Nanobody substitutions against prefoldin subunit beta

The target is prefoldin subunit beta from Methanosphaera.

Target sequence: MPQNIQEQLNQFQQVQQQAQSIAMQKQTLTLQINESKKALDELSKTADDQDVYKTAGPLLIKTTKTDSEADLKDSIEMLEIRQKTIEKQEKRITGKLEELQKNLQEAMSQMKQ

Starting nanobody, numbered sequentially along the chain: EVQLQESGGGLVQAGGSLRLSCAASGRTSGLYMMGWFRQAPGKEREFVAEIYLGNGNTYYADSVKGRFTISRDNAKNTVYLQMNSLKPEDTAVYYCAARASGPVPTGYWGQGTQVTVSS

Co-folded model of the target and the binder:
């Protein structure tokens, strides 16, 4: 395999691995945001003085509705900010993959000639 | 529950370096991620860097990649942000962040430390 083609293939594979990592991160963030929003919605239906519990490893720890709402809102804010960054990175990496794929296809076509 | 204390902010000239620290205290056993966000005047808070405490994987915003390095001291529940080749655009309040594991992840913010980069 010509040296230039091997270098392009290596670069494509590296970028492809980055794209897979970004996709997994995005999926995880989406799930976490959805679960946090569901929890916040359920908490909004709970009486202000009703017992609320959170997990701490294998334990359940008593907490309050007010503290839980604040924690969930902070978590959602953090996750949504992180998601904005991952979406920008996904757009950039997808564009880079398309460019490298075209370059590789052109190089392989020239070899057939 | 979990308290985050930042330190290391200050005034620095463009091209200079600063190292931020964030110490976590309280119920820290469930933390799986610590990181840094920043907010410049008149702008929304944005992601900078994070480190996963289990496997050590790090992730960066594109605007800081290659210039900033996040690291940790496992013995002290402390993370660091080494900021090199600073630009005026890096001027912001830098917030430490942490996430705890669970069915619903819990997020924590620090109080922030000011970084000002003069031209």
């Amino acid at each position: 395999m010509p040296q230039n083609i091997q270098e392009q293939l290596n670069q494509f594979q590296q970028v492809q691995q980055q794209a897979q990592s970004i996709a997994m991160q995005k999926q995880t963030l989406t799930l976490q945001i959805n679960e946090s929003k569901k929890a916040l919605d359920e908490l909004s239906k709970t009486a202000d003085d009703q017992d609320v519990y959170k997990t701490a490893g294998p334990l359940l720890i008593k907490t309050t509705k007010t503290d839980s709402e604040a924690d969930l809102k902070d978590s959602i804010e953090m996750l949504e900010i992180r998601q904005k960054t991952i979406e920008k990175q996904e757009k950039r990496i997808t564009g880079k993959l398309e460019e490298l794929q075209k370059n590789l296809q052109e190089a392989m076509s020239q070899m057939k000639q | 529950e979990v308290q985050l204390q930042e330190s290391g902010g200050g005034l620095v000239q463009a091209g200079g370096s600063l190292r931020l620290s964030c110490a976590a205290s309280g119920r820290t056993s469930g933390l799986y991620m610590m990181g840094w966000f920043r907010q410049a005047p008149g702008k929304e808070r944005e992601f900078v860097a994070e480190i996963y405490l289990g496997n050590g994987n790090t992730y960066y915003a594109d605007s800081v990649k290659g210039r900033f390095t996040i690291s940790r001291d496992n013995a002290k529940n402390t993370v660091y942000l080494q900021m090199n080749s600073l630009k005026p655009e890096d001027t912001a309040v830098y917030y430490c962040a942490a996430r705890a594991s669970g069915p619903v992840p819990t997020g924590y913010w620090g109080q922030g430390t000011q970084v000002t980069v003069s031209s």

All structures and effects on binding described here are computed predictions, not measurements.

The first candidate carries E50K in CDR2, where E50 rests against target R82 and forms a salt bridge with it. The substitution is predicted to be highly detrimental to binding, so the starting design remains the current lead. The variant cannot be placed reliably on the target, probably because lysine turns an attraction to R82 into a repulsion.

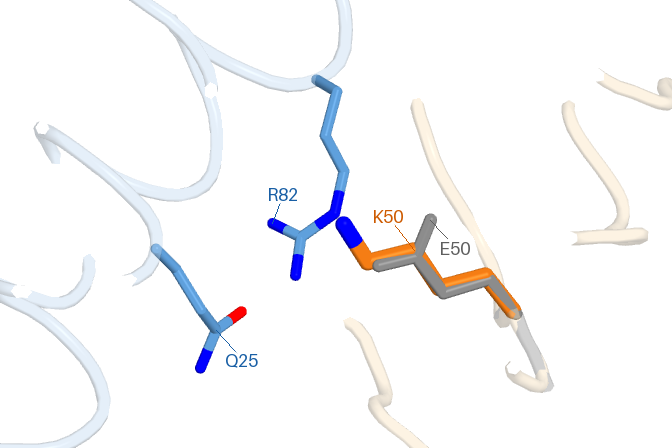
E50K laid onto the earlier pose, with the old side chain gray, the new one orange and target Q25 and R82 blue. Each close-up shows one of several predicted models, with close polar atoms joined by dashes; some don't hold up in repeat predictions, and the text doesn't count them.

Next come Y32N and A97W. In CDR1, Y32 hydrogen-bonds to target Q32, while A97 in CDR3 sits against target M78. Predicted affinity falls sharply relative to the current lead. No dependable binding pose emerges. Tryptophan may be too large for the space beside M78, though the two substitutions are not tested separately.

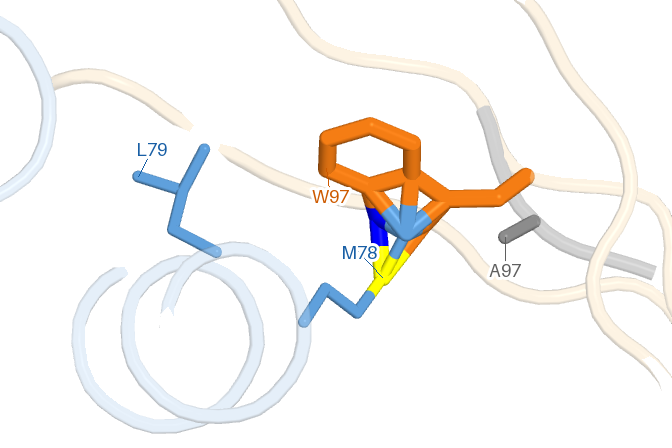
A97W with target M78 and L79.

Another candidate pairs N57S, at a CDR2 position with no stable target contact, with T106V, where the CDR3 threonine touches target D71. This variant is expected to bind about as well as the current lead, and it is not kept. S57 stays free of the target and V106 still meets D71, suggesting that the threonine hydroxyl adds little.

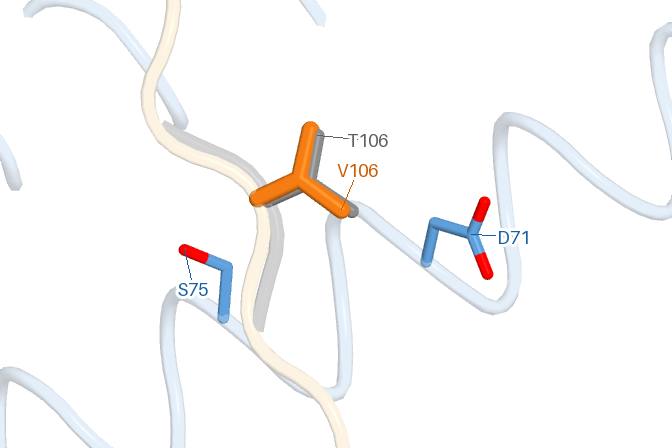
T106V with target D71 and S75.

S29G and R99L change a CDR1 serine with no lasting contact and a CDR3 arginine lying across target M78 and L79. Together they are predicted to be detrimental to binding. L99 keeps M78 but loses L79, while binder V104 gains target E35. Reduced packing or a looser CDR1 could be responsible.

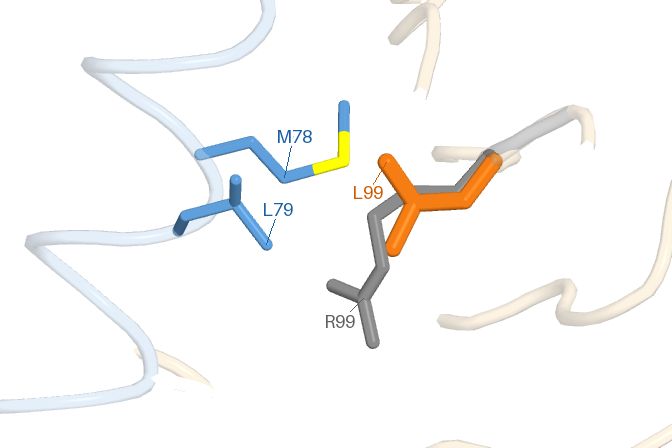
R99L with target M78 and L79.

The next candidate combines Y32P, Y59F and G102P. Y32 bonds to target Q32, Y59 in CDR2 leans on target Q25, and G102 in CDR3 grazes target T55. Modelled affinity decreases against the current lead. F59 keeps Q25 and P102 meets Q32, but P32 makes no stable contact, and binder P103 comes off T55. The new prolines may bend their loops unfavorably.

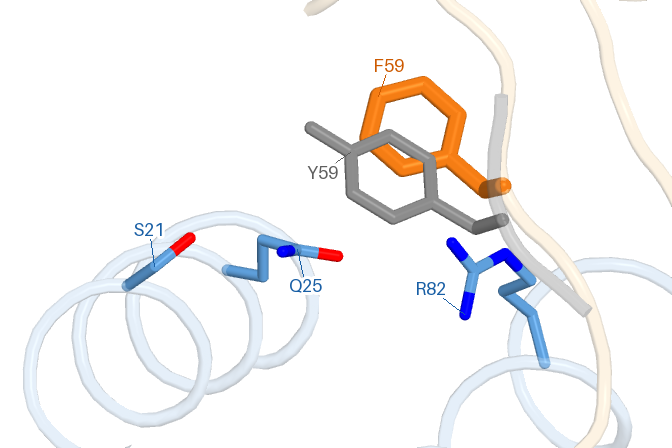
Y59F with target S21, Q25 and R82.

Y52H and G102N alter a CDR2 tyrosine with no persistent contact and the same glycine beside target T55. This variant is predicted to bind more avidly than the current lead, and it takes over. N102 lies against T55 and hydrogen-bonds to it, and binder R99 gains a hydrogen bond to target Q32. H52 remains uninvolved, so G102N is the more plausible cause, although it is not isolated.

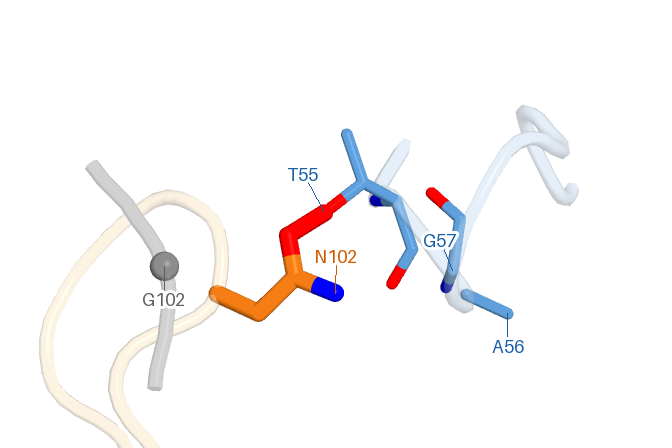
G102N with target T55, A56 and G57.

R99E, V104I and Y108Q all fall in CDR3. R99 contacts target Q32, M78 and L79, near the like charge of R82; V104 rests on target S36 and A39; and Y108 brushes M78. The set is predicted to weaken binding. E99 and Q108 hydrogen-bond to target S75 and D71 respectively, and I104 keeps the valine's partners. These bonds may not repay the loss of position 99's packing on L79 and of the bonds from R99 and binder Y32 to Q32.

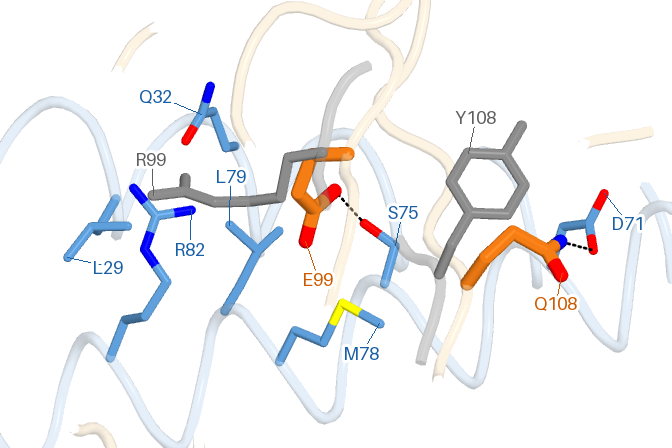
R99E and Y108Q with target Q32, D71, S75, M78, L79 and R82.

Y32F, Y59N and P105W follow. The tyrosines contact target Q32 and Q25 respectively, while P105 in CDR3 sits on Q32 and bonds through its backbone to target S75. Computed affinity drops below that of the current lead. F32 lacks the hydroxyl to bond with Q32, N59 hardly reaches Q25, and W105 moves to target A39 and L72. Any of the lost contacts could account for the drop.

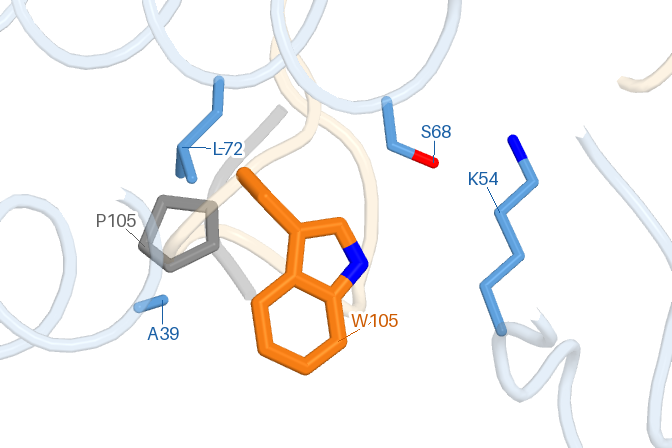
P105W with target A39, K54, S68 and L72, the old binder laid onto the new pose.

G107S adds a side chain to a CDR3 glycine that lightly touches target D71, D74, S75 and M78. The variant is expected to bind far less avidly than the current lead. S107 hydrogen-bonds to S75 and presses against S75 and M78, while binder V104 loses target A39. The contacts do not explain so large a penalty; the loop may need glycine to lie close to this helix.

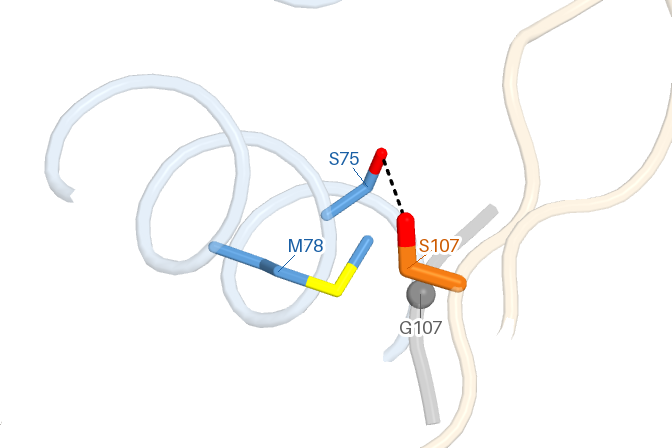
G107S with target S75 and M78.

Another candidate brings together H52N, R99L and P105V. H52 has no regular partner, R99 contacts target Q32, M78 and L79, and P105 holds target Q32 and S75. The combination is predicted to be detrimental to binding. L99 lies along target M78, L79 and R82, and V105 keeps Q32 but loses the backbone bond to S75. Contacts also shift in the framework. Removing proline's constraint may be the cost, but its share is uncertain.

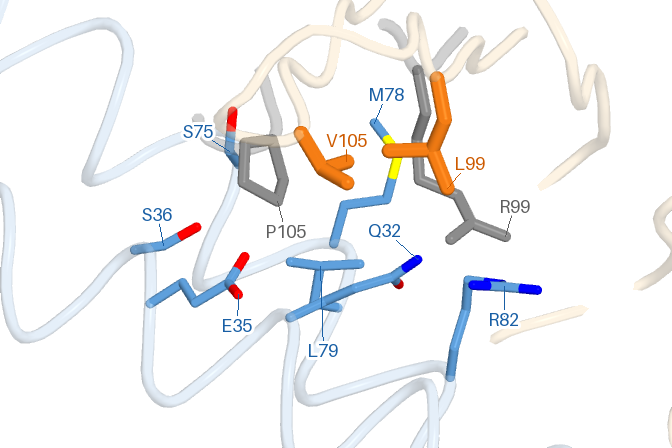
R99L and P105V with target Q32, S75, M78, L79 and R82.

N102L and T106R replace the asparagine bonded to target T55 and a threonine that now only skims target D71 and S75. Expected affinity decreases with the current lead as reference. L102 bonds to T55 through its backbone, and R106 lies against target K54 and forms a salt bridge with D71. That bridge may not offset the loss of the asparagine's fit against T55.

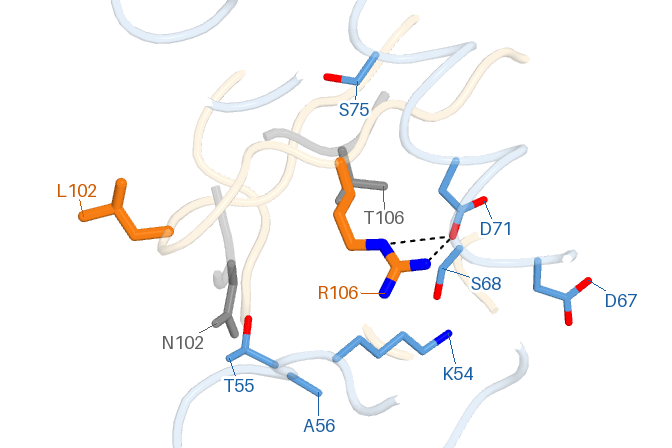
T106R and N102L with target K54, T55, D71 and S75.

The next candidate repeats N102L and T106R and adds R99L, replacing the arginine that spans target Q32, M78 and L79 near R82. It is predicted to bind more avidly than the current lead, and all three substitutions are carried forward. L99 settles on target S75 and M78, L102 and binder S101 hydrogen-bond to target T55, and R106 lies along target K54, D71 and L72 while bonding to S68. Only R99L separates this candidate from the previous one, so it helps here, perhaps by removing a positive charge near R82 and letting the loop reseat. Both earlier candidates with R99L fare worse, so the benefit seems to depend on the surrounding residues.

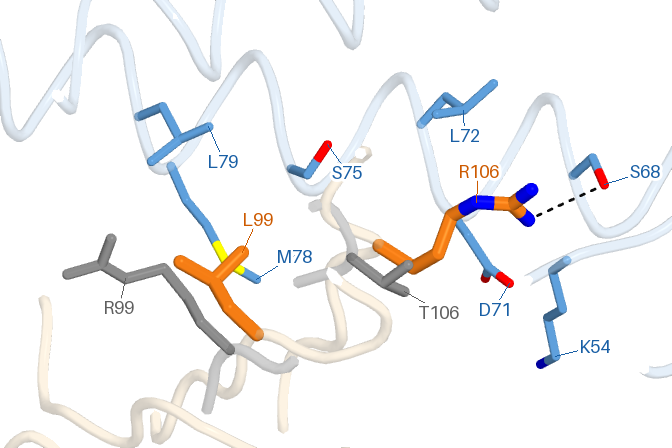
R99L and T106R with target K54, S68, D71, L72, S75, M78 and L79.

P105I changes the proline that now touches target Q32 and L79 and retains its backbone bond to S75. It is predicted to be severely detrimental to binding, and no trustworthy pose results. This single substitution agrees with the tryptophan and valine candidates in suggesting that proline's ring holds CDR3 in its binding shape.

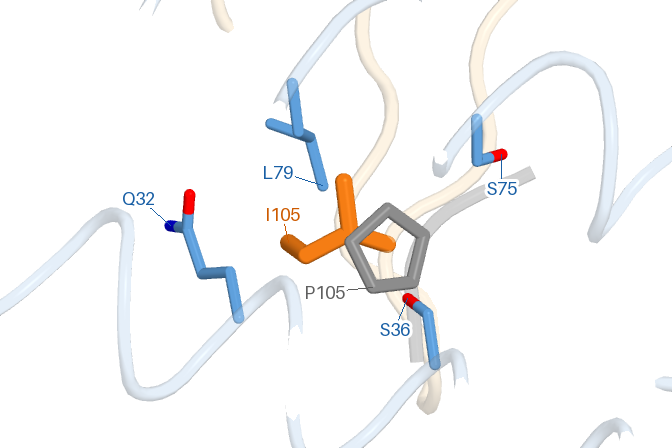
P105I with target Q32, S36, S75 and L79.

L102Y puts an aromatic ring where the leucine's backbone bonds to target T55. Modelled affinity falls steeply from that of the current lead. The complex is too uncertain to supply contacts. Since glycine, asparagine and leucine all occur here in leads, tyrosine may simply be too bulky.

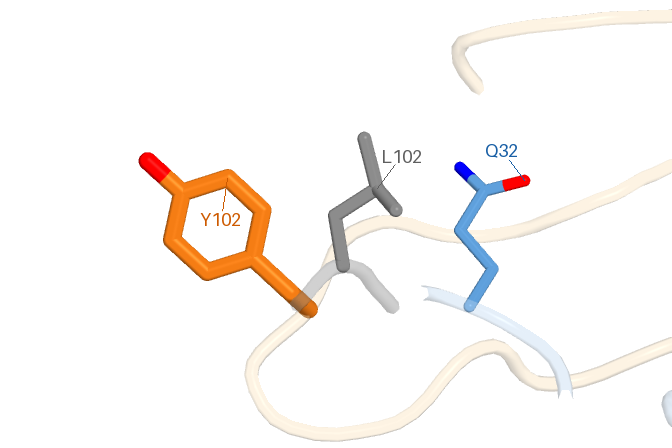
L102Y with target Q32.

A100G removes the methyl group of a CDR3 alanine that has no consistent target contact. The variant is expected to bind more avidly than the current lead, which it replaces. G100 has no stable contact either, but binder Y32 recovers its hydrogen bond to target Q32, and R106 trades packing on target L72 for a salt bridge with D71. Glycine's backbone freedom probably lets the loop seat better.

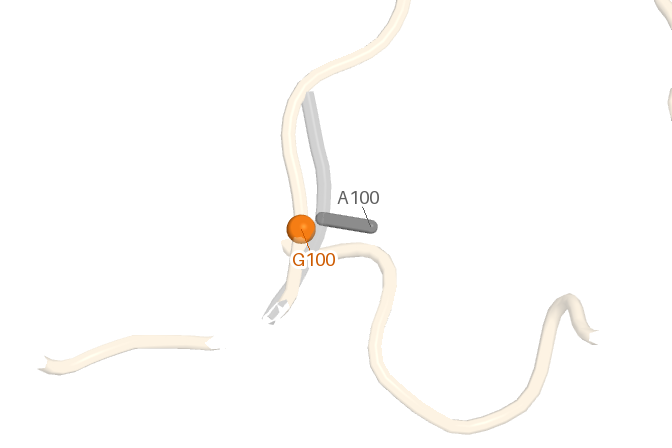
A100G, with no target residue near enough to draw.

S29N changes a CDR1 serine in glancing contact with target A56. It is predicted to be neutral for binding and is not kept. N29 finds no lasting partner, although binder D62 gains contact with target Q89. Position 29 appears to be peripheral.

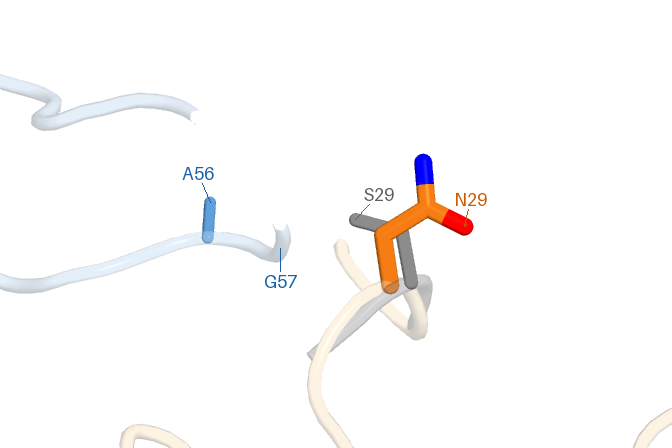
S29N with target A56 and G57.

The best design is the A100G candidate, which differs from the start by Y52H, R99L, A100G, G102L and T106R. It is predicted to bind far better than the starting nanobody, with a confidently modelled interface.

Final sequence: EVQLQESGGGLVQAGGSLRLSCAASGRTSGLYMMGWFRQAPGKEREFVAEIHLGNGNTYYADSVKGRFTISRDNAKNTVYLQMNSLKPEDTAVYYCAALGSLPVPRGYWGQGTQVTVSS

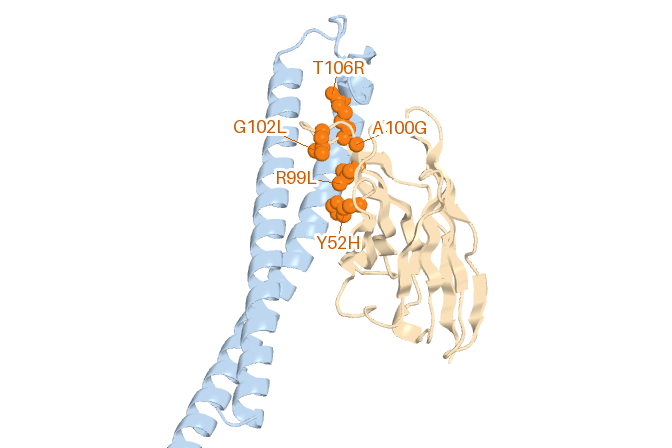
The final complex, with the target pale blue, the binder pale orange and side chains that differ from the start as orange spheres.

The predictions favor a binder that covers the helical patch of target M78, L79 and I81 with nonpolar side chains, here F37, a small A97, L99 and W109. Complementary charges surround it: binder E44, E50 and D62 meet target K84, R82 and R92 respectively, and binder R106 meets target D71. Tyrosines at binder positions 32 and 59 engage target Q32 and Q25.

In CDR3, the predictions favor glycine at 100 and 107, proline at 105, and backbone hydrogen bonds from 101 and 102 to target T55, with L99, L102 and R106 taken as a set. They disfavor a positive charge at binder position 50, tyrosine at 102, replacement of P105, even a small side chain at 107 and, less certainly, bulk at 97 or loss of Y32.